# Redesigning a minibinder against a PTS sugar transporter subunit IIA

The target is the IIA subunit of a PTS sugar transporter from Tatumella, part of a bacterial system that passes phosphate along a protein chain to incoming sugar. The structures here are models, and each verdict on binding comes from a computed interface score, not an experiment.

Target sequence: MLSDYLNNDRIRVCDRLDNWQQAIELAGEPLLREGVISRRYIEEIIAEHRRTGPYYVLAPGVAMPHSRPENGSHGIGLSLLVVKDGVAFGSDGNDPVRLIFLLAAKDADSHISLISSLAELLDDEDNIAQLASGDPDVLHSLIRRY

The binder is an 80-residue minibinder.

Starting design: MRKKRNKKVPLLVVKQFFGIQRDSELLTVEKAERLIEDMEEIKALFRKRYGAGDKELNRELEEILDDLREALENARRKAQ

The two are predicted to dock like this:
Amino acid sequence: MLSDYLNNDRIRVCDRLDNWQQAIELAGEPLLREGVISRRYIEEIIAEHRRTGPYYVLAPGVAMPHSRPENGSHGIGLSLLVVKDGVAFGSDGNDPVRLIFLLAAKDADSHISLISSLAELLDDEDNIAQLASGDPDVLHSLIRRY
Amino acid sequence: MRKKRNKKVPLLVVKQFFGIQRDSELLTVEKAERLIEDMEEIKALFRKRYGAGDKELNRELEEILDDLREALENARRKAQ
Repeated sequence: MLSDYLNNDRIRVCDRLDNWQQAIELAGEPLLREGVISRRYIEEIIAEHRRTGPYYVLAPGVAMPHSRPENGSHGIGLSLLVVKDGVAFGSDGNDPVRLIFLLAAKDADSHISLISSLAELLDDEDNIAQLASGDPDVLHSLIRRY
Repeated sequence: MRKKRNKKVPLLVVKQFFGIQRDSELLTVEKAERLIEDMEEIKALFRKRYGAGDKELNRELEEILDDLREALENARRKAQ
């Protein structure tokens, strides 16, 4: 169940942000506060984006920032940041990004349920549009369905 | 009503997740073997959901598995 990974403390909504770096830092805060990731994990995502571009932008409006576990992931975790006005990440054809799913994973323990639930949520463009609205009731309803 | 399914985003999720683990400096033979098992399960789930006869899907899933098998061989050489 996706709701096992995305509780209320790991879902945040804001109207706008200035840039993609702010978005990554804000998206990472819930997992950092809980100790699921370290500050280095966030720093390495930002550093890799600067080196190679926004490798984690998956589709129009959707990003899934992540790094290698040795960069400071202490467990499996997922957070969602919704930026209603969107943020430019520098991705050809996929900006602005409104959904930022920051993913933490550690070692080869089975994560099949998370991956399959996230895949099912995101294979429907109507779901993506509804999530991007930032409406708390819509967010909770969709996340609980998967 | 017909579902509006787009397998491309899910495939990218899978590629990124297994790519993270494949590229880890901490990857052992046991972890690589587990990743292959997990990817086989993901492959089965994706084929059921998006169509077992989809040639592009099958090629993409097999490419991910081939990369994991290469990482397993590399891990085996390091473990000598």

The starting design lays two helices against a target surface that mixes greasy patches with acidic ones. On binder helix 1, Val9, Leu12, Val13 and Phe17 face target residues including Leu58, Met64, Ile115 and Leu122, while Gln16 hydrogen-bonds to target His66 and to the backbone of target Tyr55. Ile20 covers His66, Arg68 and Pro69. The loop after this helix meets target Glu70. On binder helix 2, Ile42 rests on target Ile112 and Ile115, Arg49 forms salt bridges with target Glu120 and Asp123, and Tyr50 hydrogen-bonds to Asp123. At the binder's N-terminus, Asn6 pairs backbone to backbone with Asp123.

## L12I/D23E

The L12I/D23E mutant, altered at two points on helix 1, is predicted to be neutral, and the parent stays. Ile12 rests on target Leu58 just as Leu12 does. Asp23 only grazes target Arg68 and Glu70, whereas Glu23 forms a salt bridge with Arg68. Elsewhere, Gln16 loses its hydrogen bond to the backbone of target Tyr55, which may offset the new charge pair.

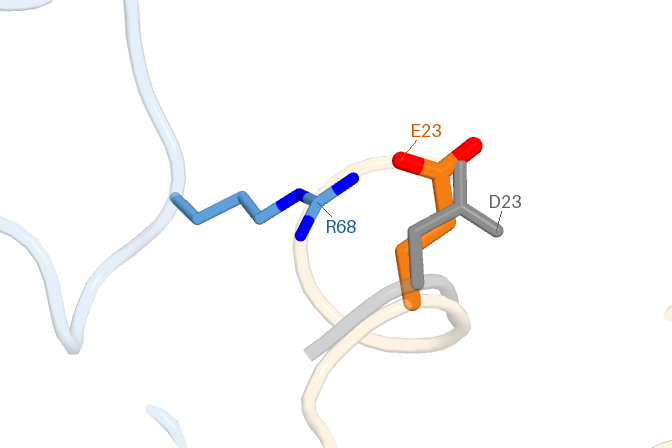
D23E on the binder, with the old side chain gray, the new one orange and target Arg68 blue. Only one of the repeated predictions is pictured each time, with dashes for its possible hydrogen bonds; a bond that most other predictions lack is treated as absent in the text.

## Q21N/F46Y

Q21N on helix 1 and F46Y on helix 2 make a mutant that the calculation scores level with the parent, which is kept. Gln21 sits at the rim, brushing target Pro69, Ala105, Lys106 and Asp107; the shorter Asn21 no longer reaches Asp107. Tyr46 keeps Phe46's contact with target Ala119, probably because both side chains are large and aromatic.

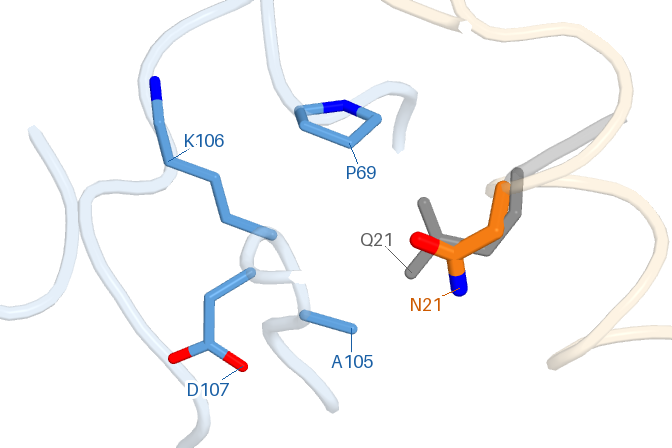
Q21N on the binder, beside target Pro69, Ala105, Lys106 and Asp107.

## V13K/R49N

With V13K on helix 1 and R49N on helix 2, the modelled interface deteriorates greatly, and the parent is retained. In the parent, Val13 nestles against target Met64 and Ile115, and Arg49 pairs with target Glu120 and Asp123. The mutant's placement is too uncertain to read new contacts from. A likely reason is that Lys13 brings a charge into a greasy pocket, though the loss of Arg49 may contribute.

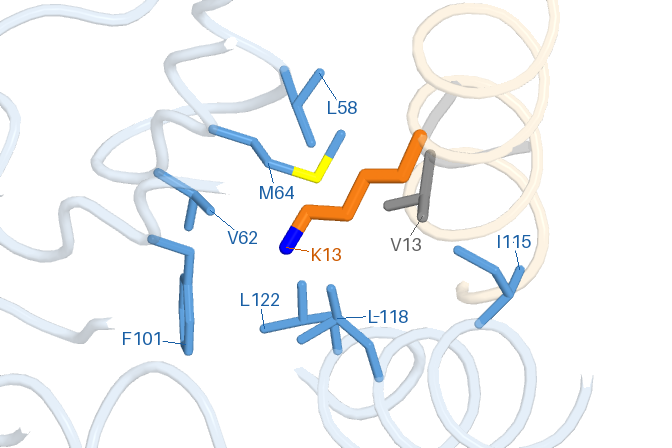
V13K laid onto the earlier design's pose, with target Leu58, Val62, Met64, Phe101, Ile115, Leu118 and Leu122.

## P10L/I20K

The mutant carrying P10L and I20K, both on helix 1, is predicted to be neutral and is not carried forward. Leu10 keeps Pro10's contacts with target Ala119 and Asp123. Lys20 still covers target His66, gives up Arg68 and Pro69, and gains Ser67 and a salt bridge with target Glu48. That charge pair plausibly compensates for the lost contacts. Val13 also gains target Leu118 and Ala119, while Phe46 loses Ala119.

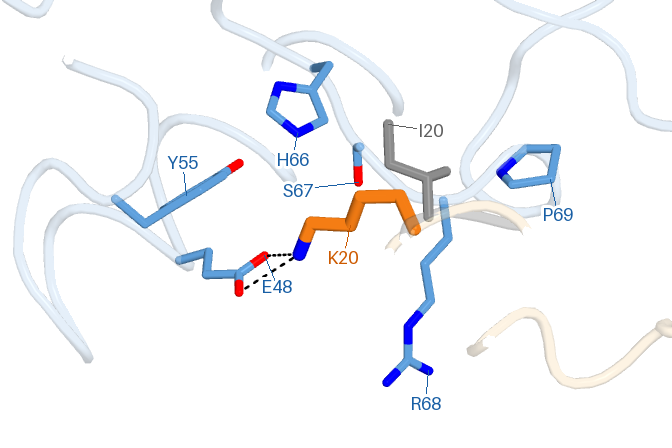
I20K on the binder, with target Glu48, Tyr55, His66, Ser67, Arg68 and Pro69.

## P10G/F17Y

P10G and F17Y, again both on helix 1, give a mutant that is favored by the calculation, a clear gain, and it becomes the new parent. Pro10 packs against target Ala119 and Asp123; Gly10 instead forms a hydrogen bond from its backbone to Asp123. Tyr17 keeps Phe17's contacts with target Ala105, His111 and Ile115. Val9 gains target Ala59, and Val13 gains Leu118 and Ala119, while Ile42 loses Ile115 and Tyr50 keeps only its hydrogen bond to Asp123. Removing proline's bulky ring may let the backbone approach more closely, but the two mutations are not separated.

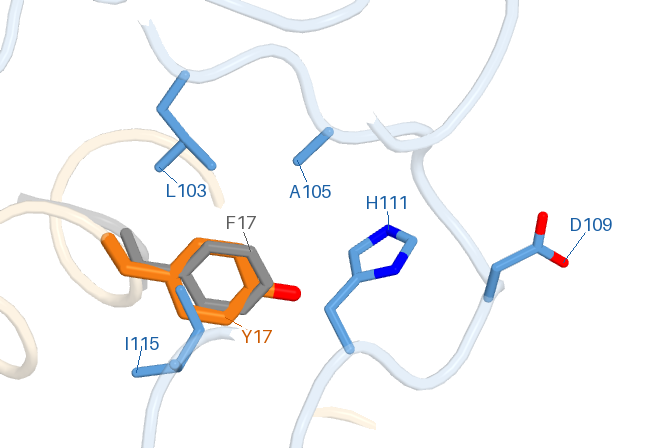
F17Y on the binder, with target Leu103, Ala105, Asp109, His111 and Ile115.

## R5K/E25R

R5K in the N-terminal loop and E25R in the loop between the helices yield a mutant predicted to be neutral; the parent carries on. Lys5 grazes target Asp123 as Arg5 does. Glu25 has a salt bridge with target Arg68 and a backbone hydrogen bond to target Glu70, whose negative charge also lies near its own. Arg25 loses these and sits near the like-charged Arg68. The parent's mix of attraction and repulsion may explain why so little changes.

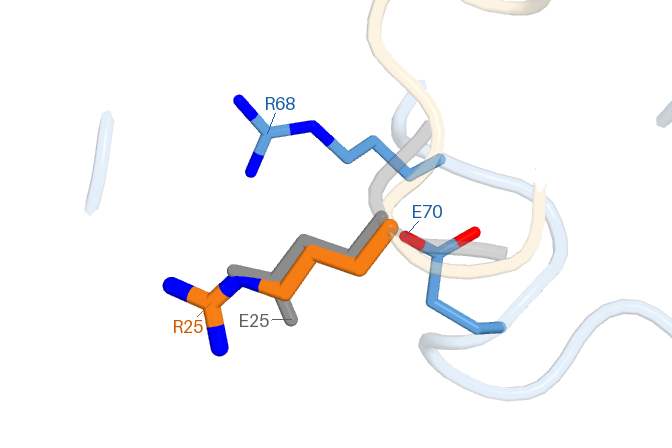
E25R on the binder, with target Arg68 and Glu70.

## R5I/N6M

Changing the neighboring loop residues, R5I and N6M, is strongly disfavored by the calculation, so the parent stands. Ile5 has no lasting contact with the target. Met6 lies against target Asp123, Asp124 and Glu125, but the backbone pairing that Asn6 makes with Asp123 is gone. Greasy side chains probably suit this acidic edge poorly, though the model cannot say which mutation costs more.

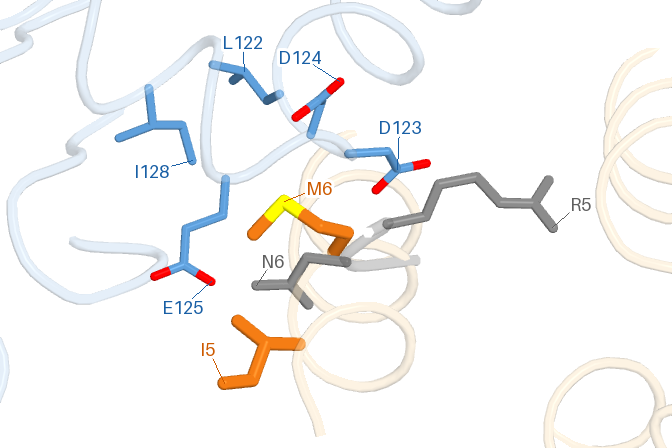
R5I and N6M on the binder, with target Leu122, Asp123, Asp124, Glu125 and Ile128.

## K3N/K7R

K3N near the N-terminus and K7R at the start of helix 1 leave the prediction essentially unchanged, and so the parent. Lys3 merely brushes target Asp124, and Asn3 loses even that. Arg7 touches target Asp123 as lightly as Lys7. Further in, Asp38 gains a hydrogen bond to target Ser110, while Val13, Gln16 and Tyr17 each lose a contact. The small effect fits side chains that work at the margin.

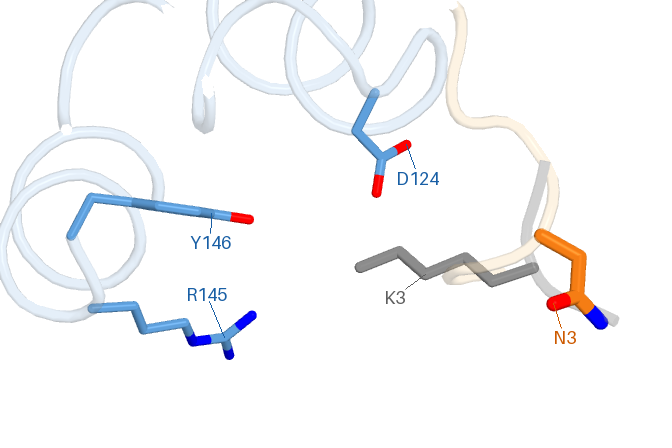
K3N on the binder, with target Asp124, Arg145 and Tyr146.

## Y17K/F46L

In the Y17K/F46L mutant, with one mutation on each helix, the modelled interface is far worse, and the parent is kept. Tyr17 spans target Ala105, His111 and Ile115; Lys17 holds only Ile115. Leu46 loses Phe46's contact with target Ala119, and Lys31 loses its salt bridge with target Asp107. A flexible, charged chain is likely a poor substitute for an aromatic ring here, although F46L may share the blame.

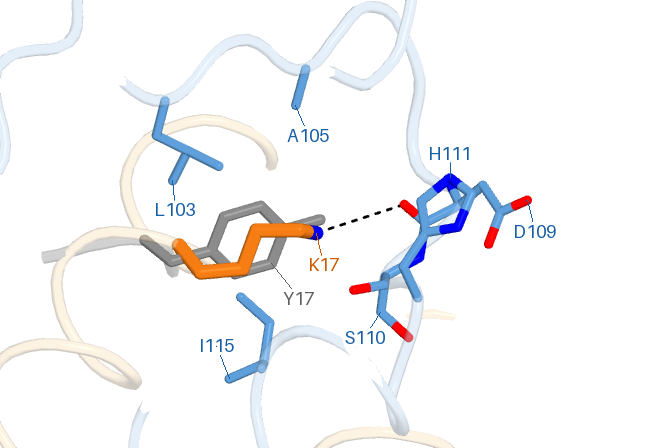
Y17K on the binder, with target Leu103, Ala105, Asp109, Ser110, His111 and Ile115.

## I20M/R49M

Methionine at both positions, I20M on helix 1 and R49M on helix 2, is predicted to be harmless but no better, so the parent remains. Met20 keeps target His66 and Ser67 but drops Arg68. Met49 still lies along target Glu120, without Arg49's salt bridge to it or hydrogen bond to target Ser116. Methionine's length may preserve enough packing to cover those losses.

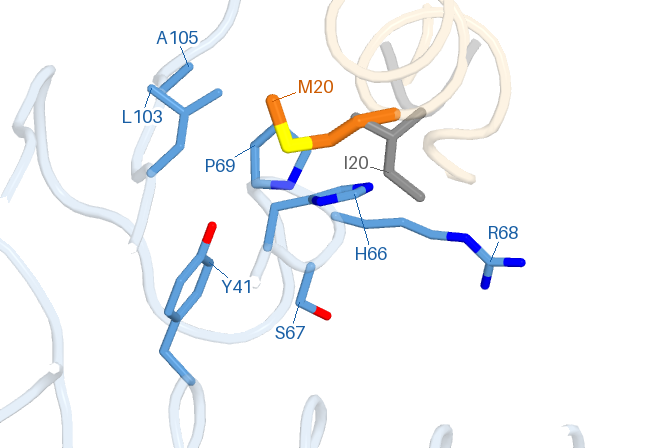
I20M on the binder, with target Tyr41, His66, Ser67, Arg68, Pro69, Leu103 and Ala105.

## R34Q/Y50H

R34Q and Y50H, both on helix 2, produce a mutant that scores about the same as the parent and does not replace it. Gln34 loses Arg34's faint touch on target Ala108. His50 keeps the hydrogen bond to target Asp123 and also packs against it, plausibly because histidine, like tyrosine, is both polar and aromatic. Lys31's salt bridge with target Asp107 disappears, with no visible penalty overall.

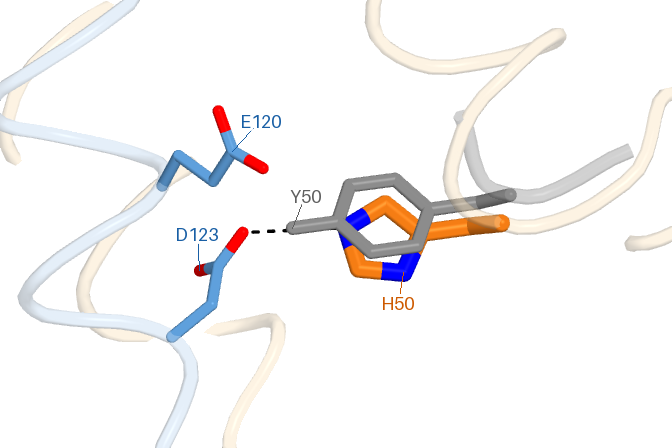
Y50H on the binder, with target Glu120 and Asp123.

## D23L/E25A

D23L at the end of helix 1 and E25A in the following loop are together predicted to be neutral, leaving the parent in place. Leu23 only skims target Arg68 and Glu70. Ala25 gives up Glu25's salt bridge with Arg68 but also its repulsion from Glu70. It retains the hydrogen bond to Glu70, presumably because that bond comes from the backbone.

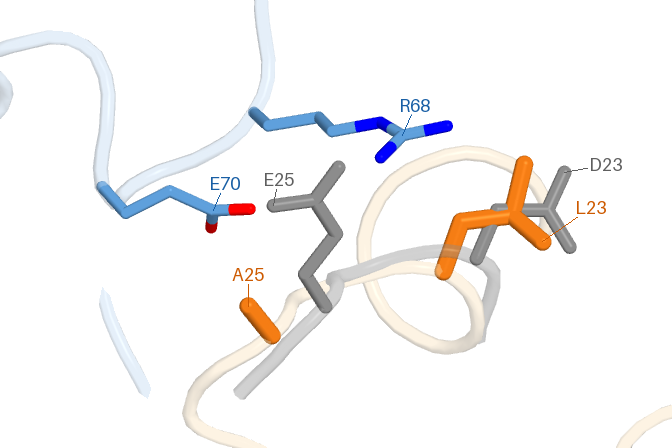
E25A and D23L on the binder, with target Arg68 and Glu70.

## E25I/R49K

The mutant with E25I in the loop and R49K on helix 2 is predicted to be deleterious, and the parent is retained. Ile25 keeps the backbone hydrogen bond to target Glu70 and packs against it. Lys49 keeps the salt bridge with target Glu120 but loses the packing there and the hydrogen bond to Ser116. Since R49M/I20M gives up both polar contacts without a predicted cost, the contacts do not settle why this pair fares worse.

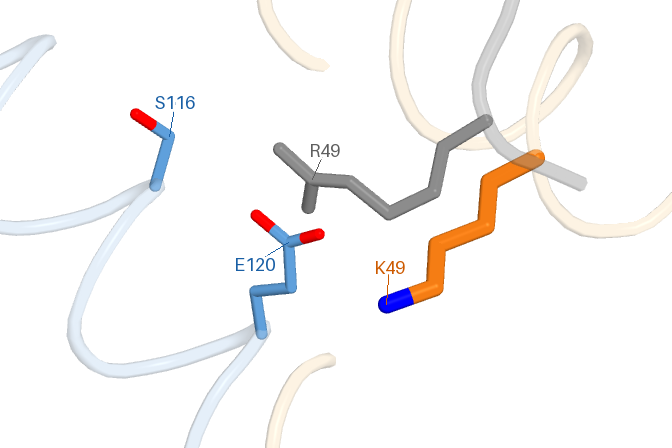
R49K on the binder, with target Ser116 and Glu120.

## V9A/R49T

Shortening two side chains, V9A on helix 1 and R49T on helix 2, weakens the modelled interface, so the parent carries on. Val9 reaches target Ala59 and Leu122, but Ala9 reaches only Leu122. Thr49 loses Arg49's contacts with target Ser116 and Glu120 altogether. Less surface covered at both sites is a reasonable explanation, with the shares unknown.

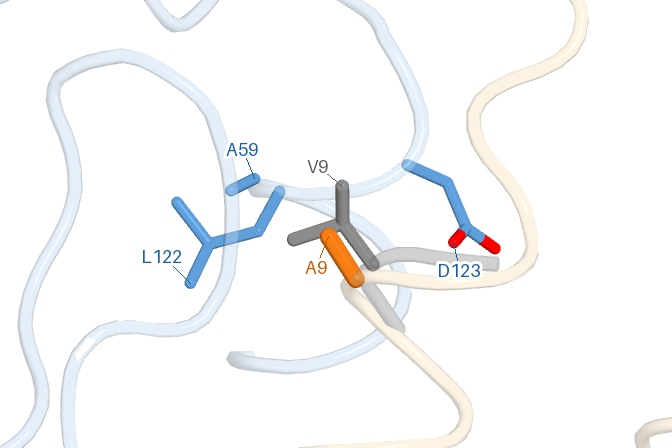
V9A on the binder, with target Ala59, Leu122 and Asp123.

## S24Y/R49H

S24Y in the loop and R49H on helix 2 form a mutant disfavored by the calculation, and the parent stays. Ser24 hydrogen-bonds to target Glu70; Tyr24 loses that and grazes target Arg68. His49 barely meets target Glu120, where Arg49 has a salt bridge. Weaker polar contact with acidic residues at both sites may be the cause, despite a new contact between Gln16 and target Met64.

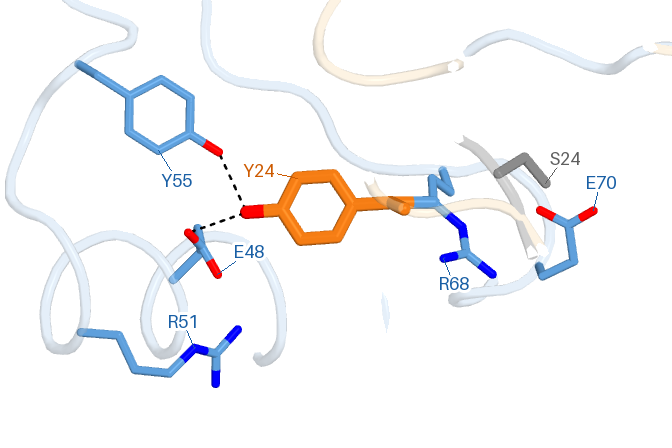
S24Y on the binder, with target Glu48, Arg51, Tyr55, Arg68 and Glu70.

## V9T/Q21M

V9T and Q21M, on helix 1, are together predicted to be beneficial, a clear gain, and this mutant becomes the parent. Thr9 holds the same target residues as Val9, Ala59 and Leu122. Met21 settles firmly on target Pro69 and Asp107, which Gln21 only brushes. Asn6 also gains target Glu125, and Tyr50 packs on Asp123 again. Methionine's greasy, flexible chain may suit Pro69, but V9T cannot be excluded as a contributor.

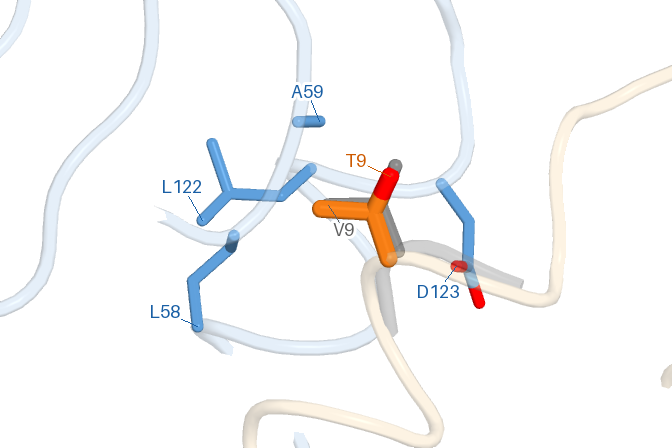
V9T on the binder, with target Leu58, Ala59, Leu122 and Asp123.

## R5S/Q16H

With R5S in the N-terminal loop and Q16H on helix 1, the prediction hardly moves, and the parent is kept. Ser5 loses the light touch on target Asp123. His16 gives up the hydrogen bond to the backbone of target Tyr55, keeps the one to target His66, and packs on both His66 and Leu58. That added packing may balance the lost bond.

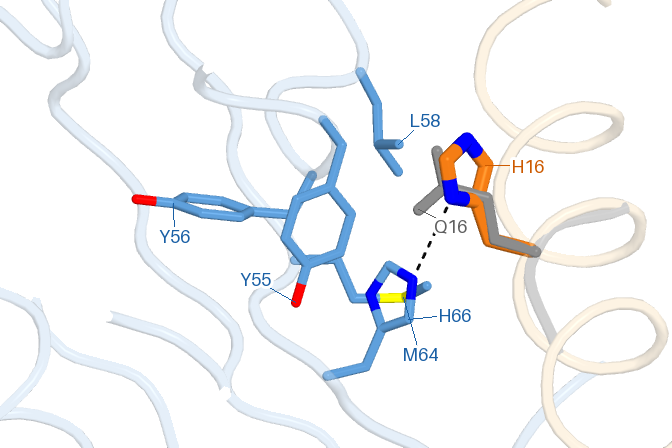
Q16H on the binder, with target Tyr55, Tyr56, Leu58, Met64 and His66.

## L12Q/E25N

L12Q on helix 1 and E25N in the loop make a mutant predicted to be neutral, so the parent is unchanged. Gln12 still lies on target Leu58. Asn25 keeps the backbone hydrogen bond and the packing on target Glu70 while removing Glu25's like charge. Relief from that repulsion might offset a less greasy contact at Leu58.

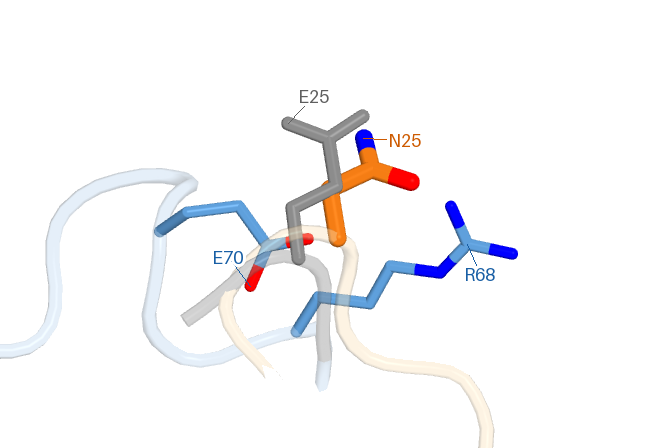
E25N on the binder, with target Arg68 and Glu70.

## The final design

The best design overall is the V9T/Q21M mutant, which also carries P10G/F17Y. Its interface is predicted to be far better than that of the starting design.

Final design: MRKKRNKKTGLLVVKQYFGIMRDSELLTVEKAERLIEDMEEIKALFRKRYGAGDKELNRELEEILDDLREALENARRKAQ

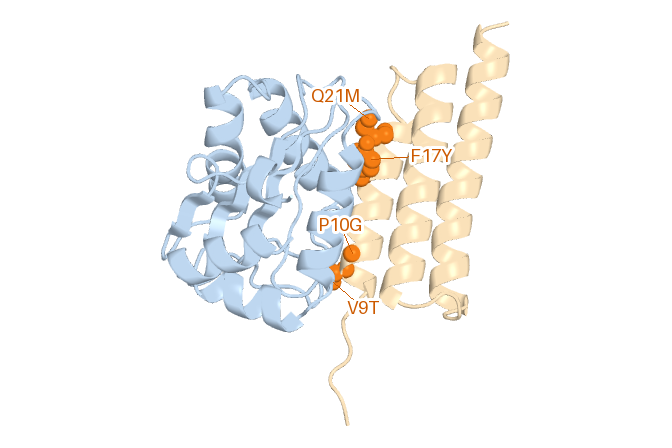
The whole final complex, with the target pale blue, the binder pale orange and the side chains that differ from the start as orange spheres.

## What this target favors in a binder

The predictions favor a first helix that fills the greasy groove. Position 13 appears to need a small, greasy side chain against target Met64, Leu118 and Ala119, and position 17 an aromatic one against Ala105, His111 and Ile115. Lysine at either place accompanies a severe predicted loss, though always with a second mutation. Position 9 suits valine or threonine; alanine looks too small, with the same caveat.

Around target Asp123, the favored design uses backbone hydrogen bonds from Asn6 and Gly10 and a polar aromatic residue at position 50. Greasy replacements at positions 5 and 6 together are best avoided. At position 21, methionine over target Pro69 and Asp107 looks promising, though its gain came alongside V9T.

Other positions are more forgiving. Leucine, isoleucine and glutamine all serve at position 12, and isoleucine, lysine and methionine at position 20. Position 25 accepts several side chains, but isoleucine is doubtful. At position 49, a long side chain lying along target Glu120 seems wise: arginine and methionine hold up, while the shorter asparagine, threonine and histidine appear only in weaker mutants, as does lysine, each time with a partner that may share the blame.